# Design review: a nanobody against an archaeal PIN domain-containing protein

Target sequence: MQNTQNIYIDTCFFQGYLWGKSDEKENAKDILSKIESNVRNNPEINVKIPFIVVGELINNLIRENFEQGVREEIMYKFFERLKDLKADIIPPNKCCYAKAKLLIERDRYLVEHAPTDTLIVSCALCDMDSAFLLTEDSLLLVSYSLKEIERAMREAGKRNRQLKITNEF

Starting nanobody, numbered sequentially like the target: EVQLQESGGGLVQAGGSLRLSCAASGRIDSDYAMGWFRQAPGKEREFVAEINLSNGNTYYADSVKGRFTISRDNAKNTVYLQMNSLKPEDTAVYYCAALRLKRHHKFYWGQGTQVTVSS

The predicted pose of the binder on its target:
Amino acid sequence: MQNTQNIYIDTCFFQGYLWGKSDEKENAKDILSKIESNVRNNPEINVKIPFIVVGELINNLIRENFEQGVREEIMYKFFERLKDLKADIIPPNKCCYAKAKLLIERDRYLVEHAPTDTLIVSCALCDMDSAFLLTEDSLLLVSYSLKEIERAMREAGKRNRQLKITNEF
Amino acid sequence: EVQLQESGGGLVQAGGSLRLSCAASGRIDSDYAMGWFRQAPGKEREFVAEINLSNGNTYYADSVKGRFTISRDNAKNTVYLQMNSLKPEDTAVYYCAALRLKRHHKFYWGQGTQVTVSS
Repeated sequence: MQNTQNIYIDTCFFQGYLWGKSDEKENAKDILSKIESNVRNNPEINVKIPFIVVGELINNLIRENFEQGVREEIMYKFFERLKDLKADIIPPNKCCYAKAKLLIERDRYLVEHAPTDTLIVSCALCDMDSAFLLTEDSLLLVSYSLKEIERAMREAGKRNRQLKITNEF
Repeated sequence: EVQLQESGGGLVQAGGSLRLSCAASGRIDSDYAMGWFRQAPGKEREFVAEINLSNGNTYYADSVKGRFTISRDNAKNTVYLQMNSLKPEDTAVYYCAALRLKRHHKFYWGQGTQVTVSS
């Protein structure tokens, strides 16, 4: 339906929530609580997690120097939080590949510094009903190429709403 | 916090050269890249050049390759942009940028310096 609003959440928000510094953790907690409340109160609002976000989170978690048992606790908290958000883990599709390829051609700077984020944002762009991509990553927040691609997709009827790439909710 | 101060902008004739400097202060280390973006009137800010502070690798926009050189001072958190063979289309406000590369990416920006290339 045209009222559908899908909220995409990238890796850095979950990292902030799970093992971030105190200000990052508190900000991520506040935003995730607002999202949870919206999901509970509005059946048209959904949380979508690109499959690659889970992989990136695990990779980053393994690279952290944690004591024994801490990584398992973090993963438990992550999946518990996904349950609270009623989150869907979303596999990529043909459109995601096409948009990732386009970003490689149009925004070499983004792809050079954030290849995984290129895949994440491609998934969000390809969801016609995505309303938000939540990120703290400055490369995503300031990319002109992302704004142009999103607008072109809307003008071509390939999106039902504007995707807001933001660190606020 | 990272603070950036640019200098070296000005007016130059086409074919001339100019050298921009950017001094970084605050908490900056090898987990950063430093570089330059520019913004011409009515256009979006675009990437120009950067240098990775951990390994010294440089990266350039295609429009400036071979004409501009980014370098760093061995003793300071200062980067330079040597701009040779300047063209009128290089006219812009040039912004120094520091990009934090770990965790999530974070830009820190200078206030900008005007470069004007006359015909």

None of these nanobodies was made or assayed, so all structures and binding effects are predictions.

## Round 1: Position 57

Binder Asn57, a CDR2 residue with no persistent target contact, was changed to Ser. The variant scored level with the starting design, which remained the baseline. Serine did not engage the target either, which probably explains the tie.

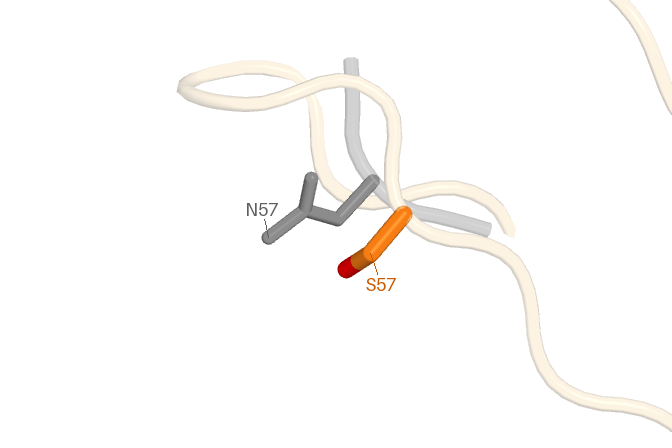
Asn57 to Ser is shown with the old side chain gray and the new one orange; target residues, blue in other close-ups, are too distant to appear. In every panel, a dashed line is a polar contact in that particular model; the text follows the consensus of the predictions, so the two can differ.

## Round 2: Positions 54, 57 and 105

This round combined Ser54 to Gly, Asn57 to Ile and His105 to Arg. Only His105, in CDR3, had engaged the target, hydrogen-bonding to His113, Asp137 and Ser138 and resting against Ala114, Asp137 and Leu139. The variant scored far below the baseline. No reliable binding mode emerged, plausibly because that network was disrupted, although the changes were not separated.

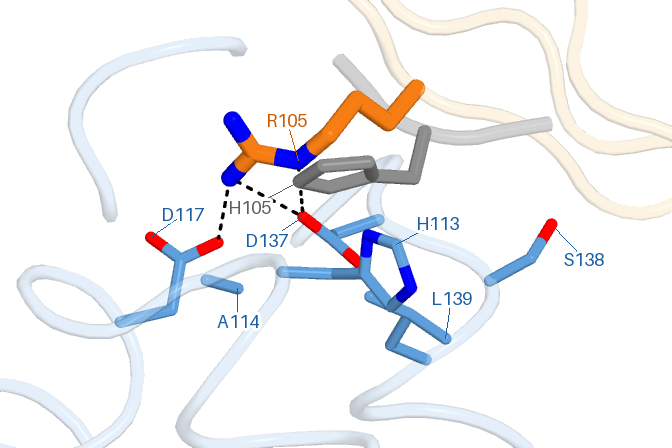
His105 to Arg is shown among target His113, Ala114, Asp137, Ser138 and Leu139.

## Round 3: Positions 50 and 59

In CDR2, Glu50 to Val accompanied Tyr59 to Phe. Glu50 had hydrogen-bonded to target Tyr109 and His113, and Tyr59 to target Arg108. The calculation strongly disfavored the pair. The nanobody's placement became uncertain, perhaps because neither new side chain could form those bonds.

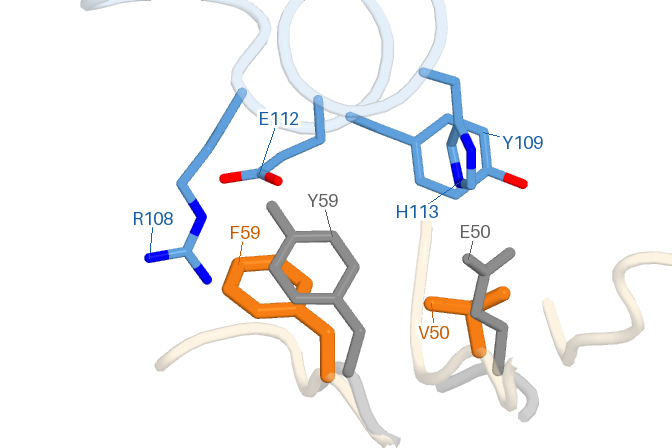
Glu50 to Val and Tyr59 to Phe are overlaid on the baseline pose beside target Arg108, Tyr109, Glu112 and His113.

## Round 4: Position 50

Glu50 to Arg altered only the hydrogen-bond partner of target Tyr109 and His113. The result was far inferior by the score. No dependable complex was predicted, suggesting that a long, positive donor could not replace an acidic acceptor here.

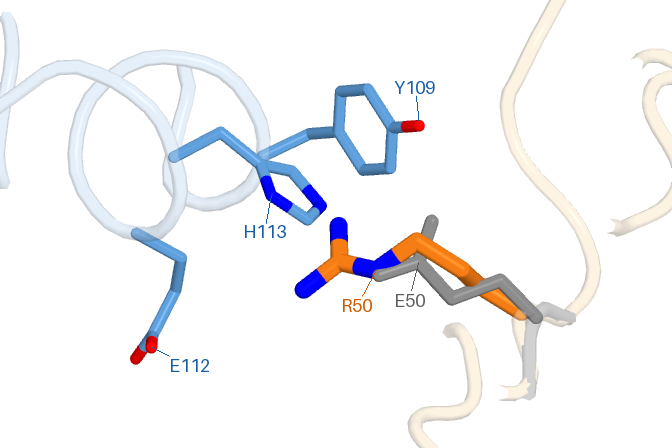
Glu50 to Arg is overlaid on the baseline pose near target Tyr109, Glu112 and His113.

## Round 5: Position 106

Lys106, a CDR3 residue that only grazed target Ser138, became Tyr. This scored far below the baseline and left the binding mode unresolved. So faint a contact did not explain the loss; the aromatic ring may have disturbed the loop's shape.

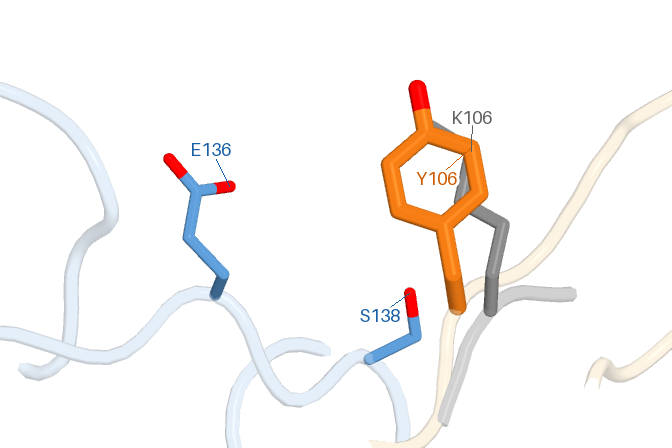
Lys106 to Tyr appears beside target Glu136 and Ser138.

## Round 6: Positions 59, 99 and 107

Tyr59 to Glu, Leu99 to His and Phe107 to Leu came together. All three original residues had leaned on target Tyr109, and the latter two also on Leu139. The combination was heavily disfavored by the calculation. It had no trustworthy pose, possibly because polar groups entered a hydrophobic contact or an acid approached target Glu112, but no single change could be blamed.

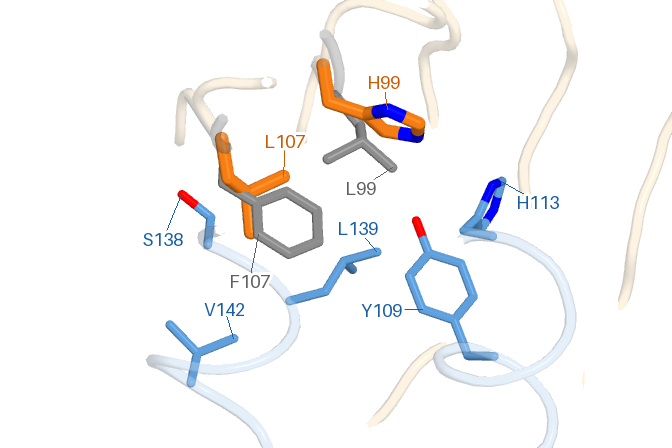
Leu99 to His and Phe107 to Leu are superimposed on the baseline pose near target Tyr109, His113, Leu139 and Val142.

## Round 7: Positions 59, 102 and 103

The changes were Tyr59 to Trp, Lys102 to Arg and Arg103 to Lys. Tyr59 had lain against target Arg108, Tyr109 and Glu112, Lys102 had no lasting partner, and Arg103 had brushed target Trp19, Gly20 and Glu24. The modelled interaction got stronger, and all three changes entered the baseline.

Trp59 kept the same neighbors without the hydrogen bond to Arg108, Lys103 formed a salt bridge with Glu24, and Arg102 stayed unengaged. Target Arg108 also lost both a salt bridge to binder Asp62 and a potentially repulsive approach to binder Lys65. The broader ring and the new charge pair may each have helped.

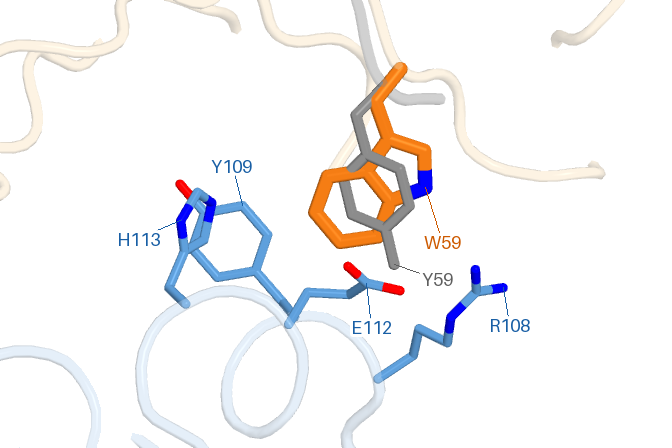
Tyr59 to Trp is shown with target Arg108, Tyr109, Glu112 and His113.

## Round 8: Positions 50, 105 and 107

Glu50 to Val, His105 to Asn and Phe107 to Trp were combined. Glu50 and His105 had both hydrogen-bonded to target His113, while Phe107 had covered target Tyr109, Ser138, Leu139 and Val142. The variant scored far below the new baseline and could not be placed reliably. Lost hydrogen bonds or crowding by tryptophan could have been responsible.

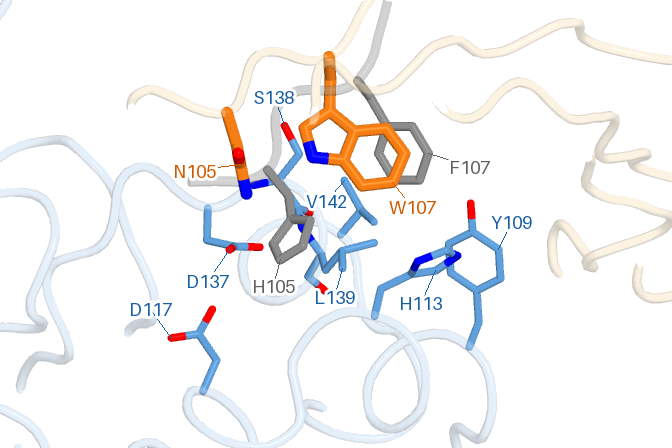
His105 to Asn and Phe107 to Trp are overlaid on the baseline pose among target Tyr109, His113, Asp137, Ser138 and Leu139.

## Round 9: Position 101

Leu101, in glancing contact with target His113, became Gly. The calculation strongly disfavored this change and gave no convincing pose. The contact alone offered little explanation, but glycine may have made CDR3 too flexible.

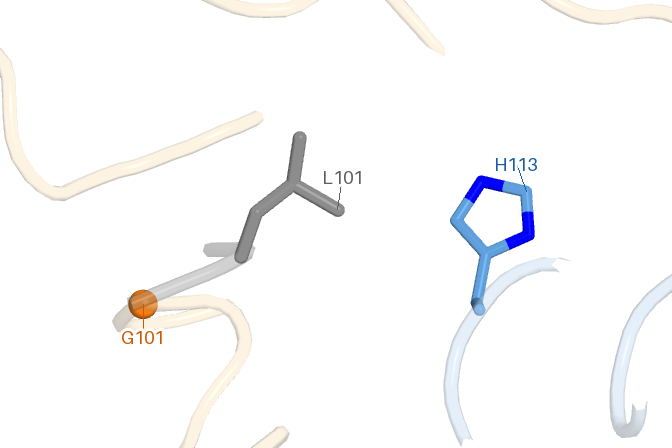
Leu101 to Gly appears next to target His113.

## Round 10: Positions 99 and 103

Leu99 to Val was paired with Lys103 to Pro. Leu99 had nestled against target Tyr109, His113 and Leu139, and Lys103 had paired with target Glu24. By the score, the variant was far inferior. Its placement was uncertain; valine's shorter reach and proline's rigidity and lack of charge were all plausible causes.

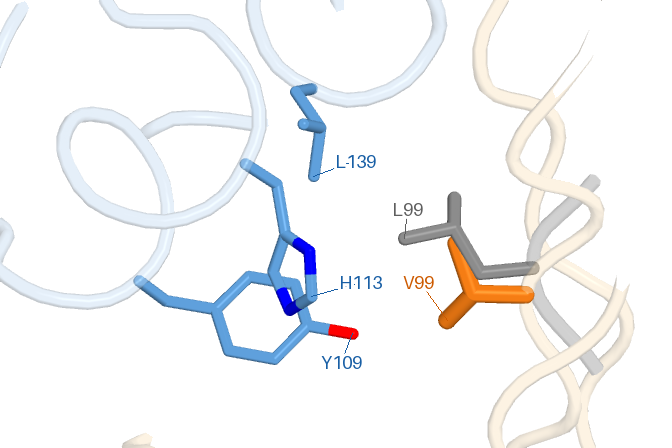
Leu99 to Val is shown with target Tyr109, His113 and Leu139.

## Round 11: Positions 99 and 107

Leu99 to Ala and Phe107 to Tyr altered two side chains that shared target Tyr109 and Leu139. The pair scored far below the baseline, with no credible binding mode. Alanine may have left a cavity, or the added hydroxyl may have suited the nonpolar surface poorly.

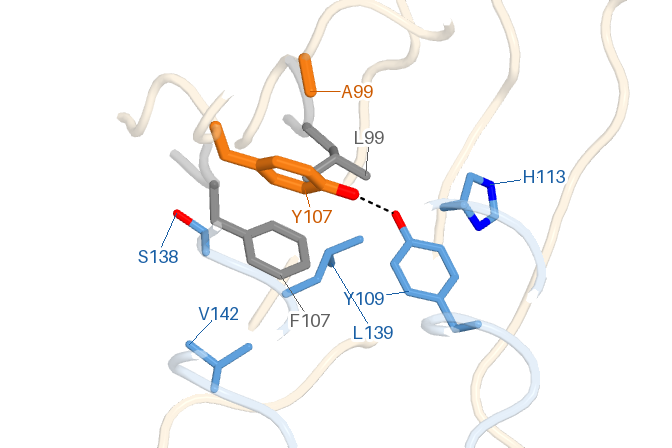
Leu99 to Ala and Phe107 to Tyr appear with target Tyr109, His113, Leu139 and Val142.

## Round 12: Position 59

Trp59, which spanned target Arg108, Tyr109 and Glu112, was returned to Tyr. The modelled interaction got much weaker. Tyrosine retained only the Glu112 contact, suggesting that tryptophan's larger surface mattered in this background and had contributed in round 7.

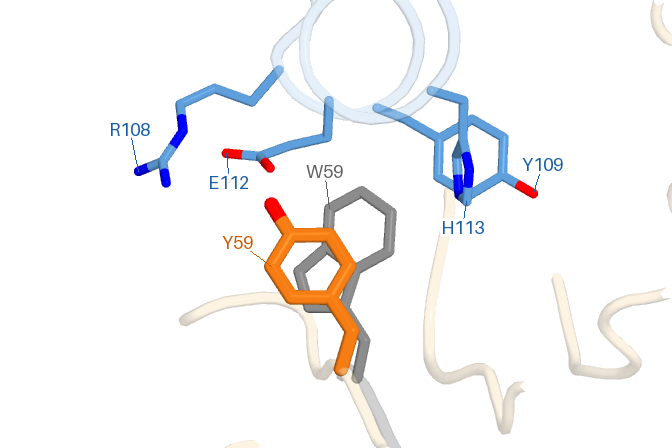
Trp59 to Tyr is shown beside target Arg108, Tyr109, Glu112 and His113.

## Round 13: Positions 59, 103 and 104

Trp59 to Tyr recurred with Lys103 to Arg and His104 to Tyr. On the target, Trp59 had covered Arg108, Tyr109 and Glu112, Lys103 had bridged to Glu24, and His104 had touched Cys12 and Glu136. The variant was inferior by the score. Arg103 and Tyr104 preserved their predecessors' contacts, but Tyr59 met only Tyr109, making reduced packing there a likely contributor.

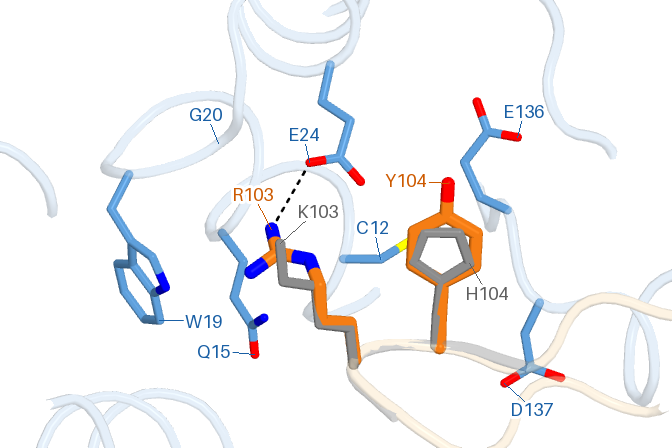
Lys103 to Arg and His104 to Tyr appear near target Cys12, Trp19, Glu24 and Glu136.

## Round 14: Position 105

His105, hydrogen-bonded to target Asp137 and the backbones of His113 and Ser138, was changed to Arg alone. The calculation heavily disfavored it, and no reliable pose remained. Although arginine can pair with aspartate, it probably could not reproduce the compact ring's bonding geometry.

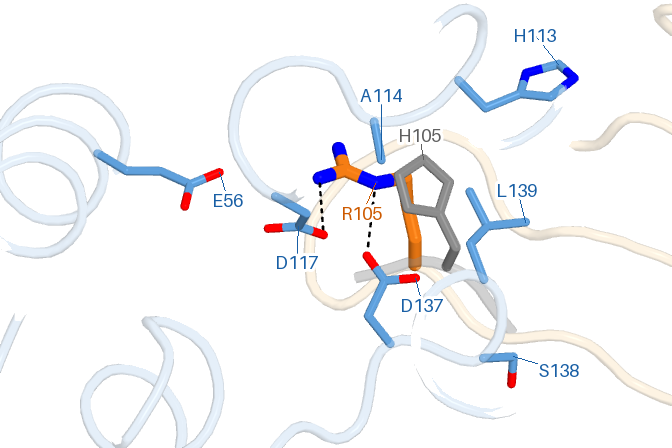
His105 to Arg is shown among target Glu56, His113, Asp117, Asp137 and Ser138.

## Round 15: Positions 99, 106 and 107

This round joined Leu99 to Ile, Lys106 to Ser and Phe107 to Met. Leu99 and Phe107 had rested on target Tyr109 and Leu139, while Lys106 had skimmed target Ser138. The variant scored far below the baseline and lacked a dependable pose. Isoleucine's different branching or the loss of lysine may have mattered, but the effects could not be separated.

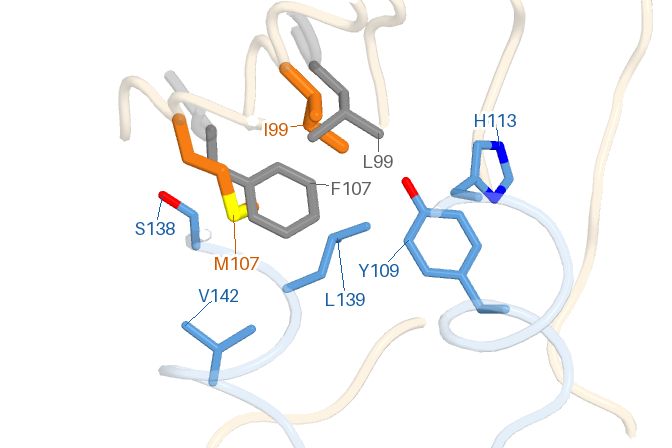
Leu99 to Ile and Phe107 to Met appear beside target Tyr109, His113, Leu139 and Val142.

## Round 16: Positions 50 and 104

Glu50 to Leu came with His104 to Asn. Glu50 had bonded to target Tyr109 and His113, and His104 had sat against target Cys12 and Glu136. The result was far inferior by the score, its binding mode unresolved. Round 4 made the missing carboxylate a likely cause, without clearing Asn104.

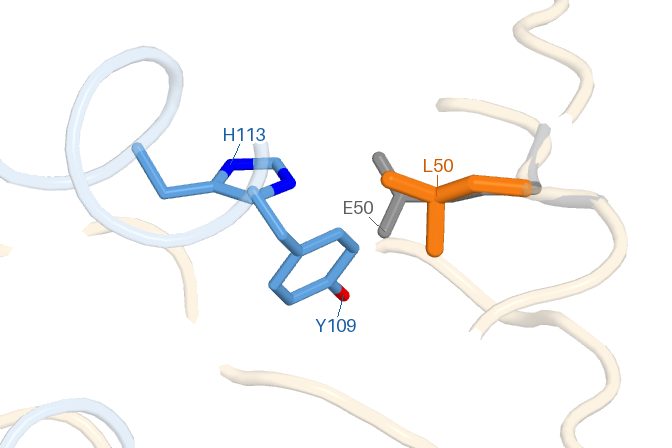
Glu50 to Leu is superimposed on the baseline pose beside target Tyr109 and His113.

## Round 17: Positions 57 and 107

Asn57 to Ser was combined with Phe107 to Leu. Asn57 had no regular partner, whereas Phe107 had contacted target Tyr109, Ser138, Leu139 and Val142. The pair scored above the baseline and was carried forward.

Ser57 remained unengaged, and Leu107 kept only the backbone hydrogen bond to Ser138, so the contacts did not explain the gain. The tie in round 1 hinted that leucine was responsible, though it was never tried alone.

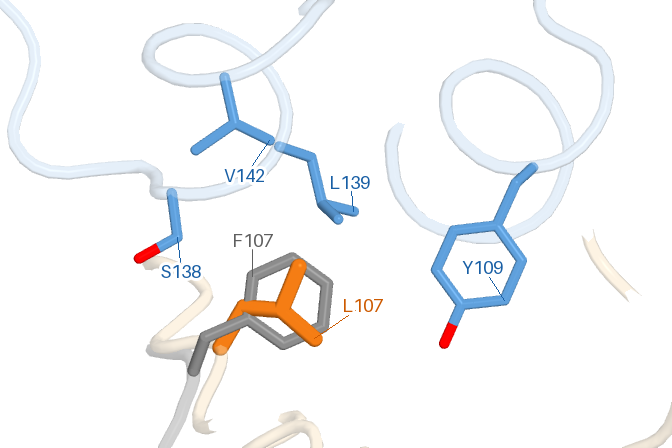
Phe107 to Leu is shown with target Tyr109, Ser138, Leu139 and Val142.

## Round 18: Position 104

His104, resting against target Cys12 and Glu136, became Pro. The calculation favored the change, and it joined the baseline. Proline kept both contacts, while binder Lys103 traded its salt bridge with target Glu24 for bridges with Glu56 and Asp117. Binder His105 stopped packing against target His113 but retained the hydrogen bond. Proline may have stiffened CDR3 in a shape that steered the lysine toward those acids.

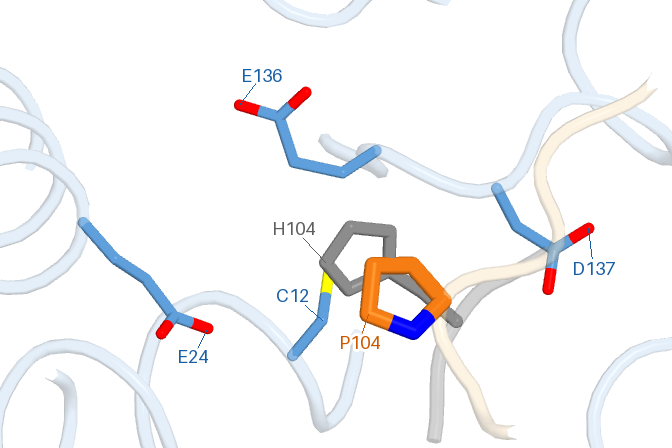
His104 to Pro appears with target Cys12, Glu24, Glu136 and Asp137.

## The resulting design

The best design came from round 18 and scored far above the start. It carried Asn57 to Ser, Tyr59 to Trp, Lys102 to Arg, Arg103 to Lys, His104 to Pro and Phe107 to Leu, and its interface was predicted with confidence.

Final sequence: EVQLQESGGGLVQAGGSLRLSCAASGRIDSDYAMGWFRQAPGKEREFVAEINLSNGSTWYADSVKGRFTISRDNAKNTVYLQMNSLKPEDTAVYYCAALRLRKPHKLYWGQGTQVTVSS

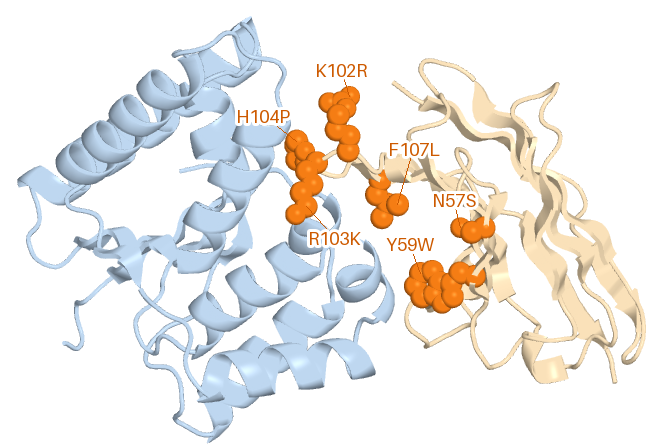
The whole final complex is shown with the target pale blue, the binder pale orange and the side chains that differ from the start as orange spheres.

## What this target wants from a binder

The predictions favored surrounding target Tyr109 with hydrophobic side chains: framework Phe37 and Phe47, a broad Trp59, and Leu99, whose replacements all fared badly, though always alongside other changes. They also favored two polar anchors, acidic Glu50 facing target Tyr109 and His113, and compact His105 linking target His113, Asp137 and Ser138. Elsewhere in CDR3, they preferred a rigid Pro104 beside a positive Lys103 that reached target Glu56 and Asp117. Position 107 kept its backbone bond to target Ser138 and needed no aromatic ring.

The calculation disfavored replacing Glu50 or His105 and returning Trp59 to Tyr. It also strongly disfavored Leu101 to Gly and Lys106 to Tyr, so light contact with the target did not make a CDR3 position safe to change.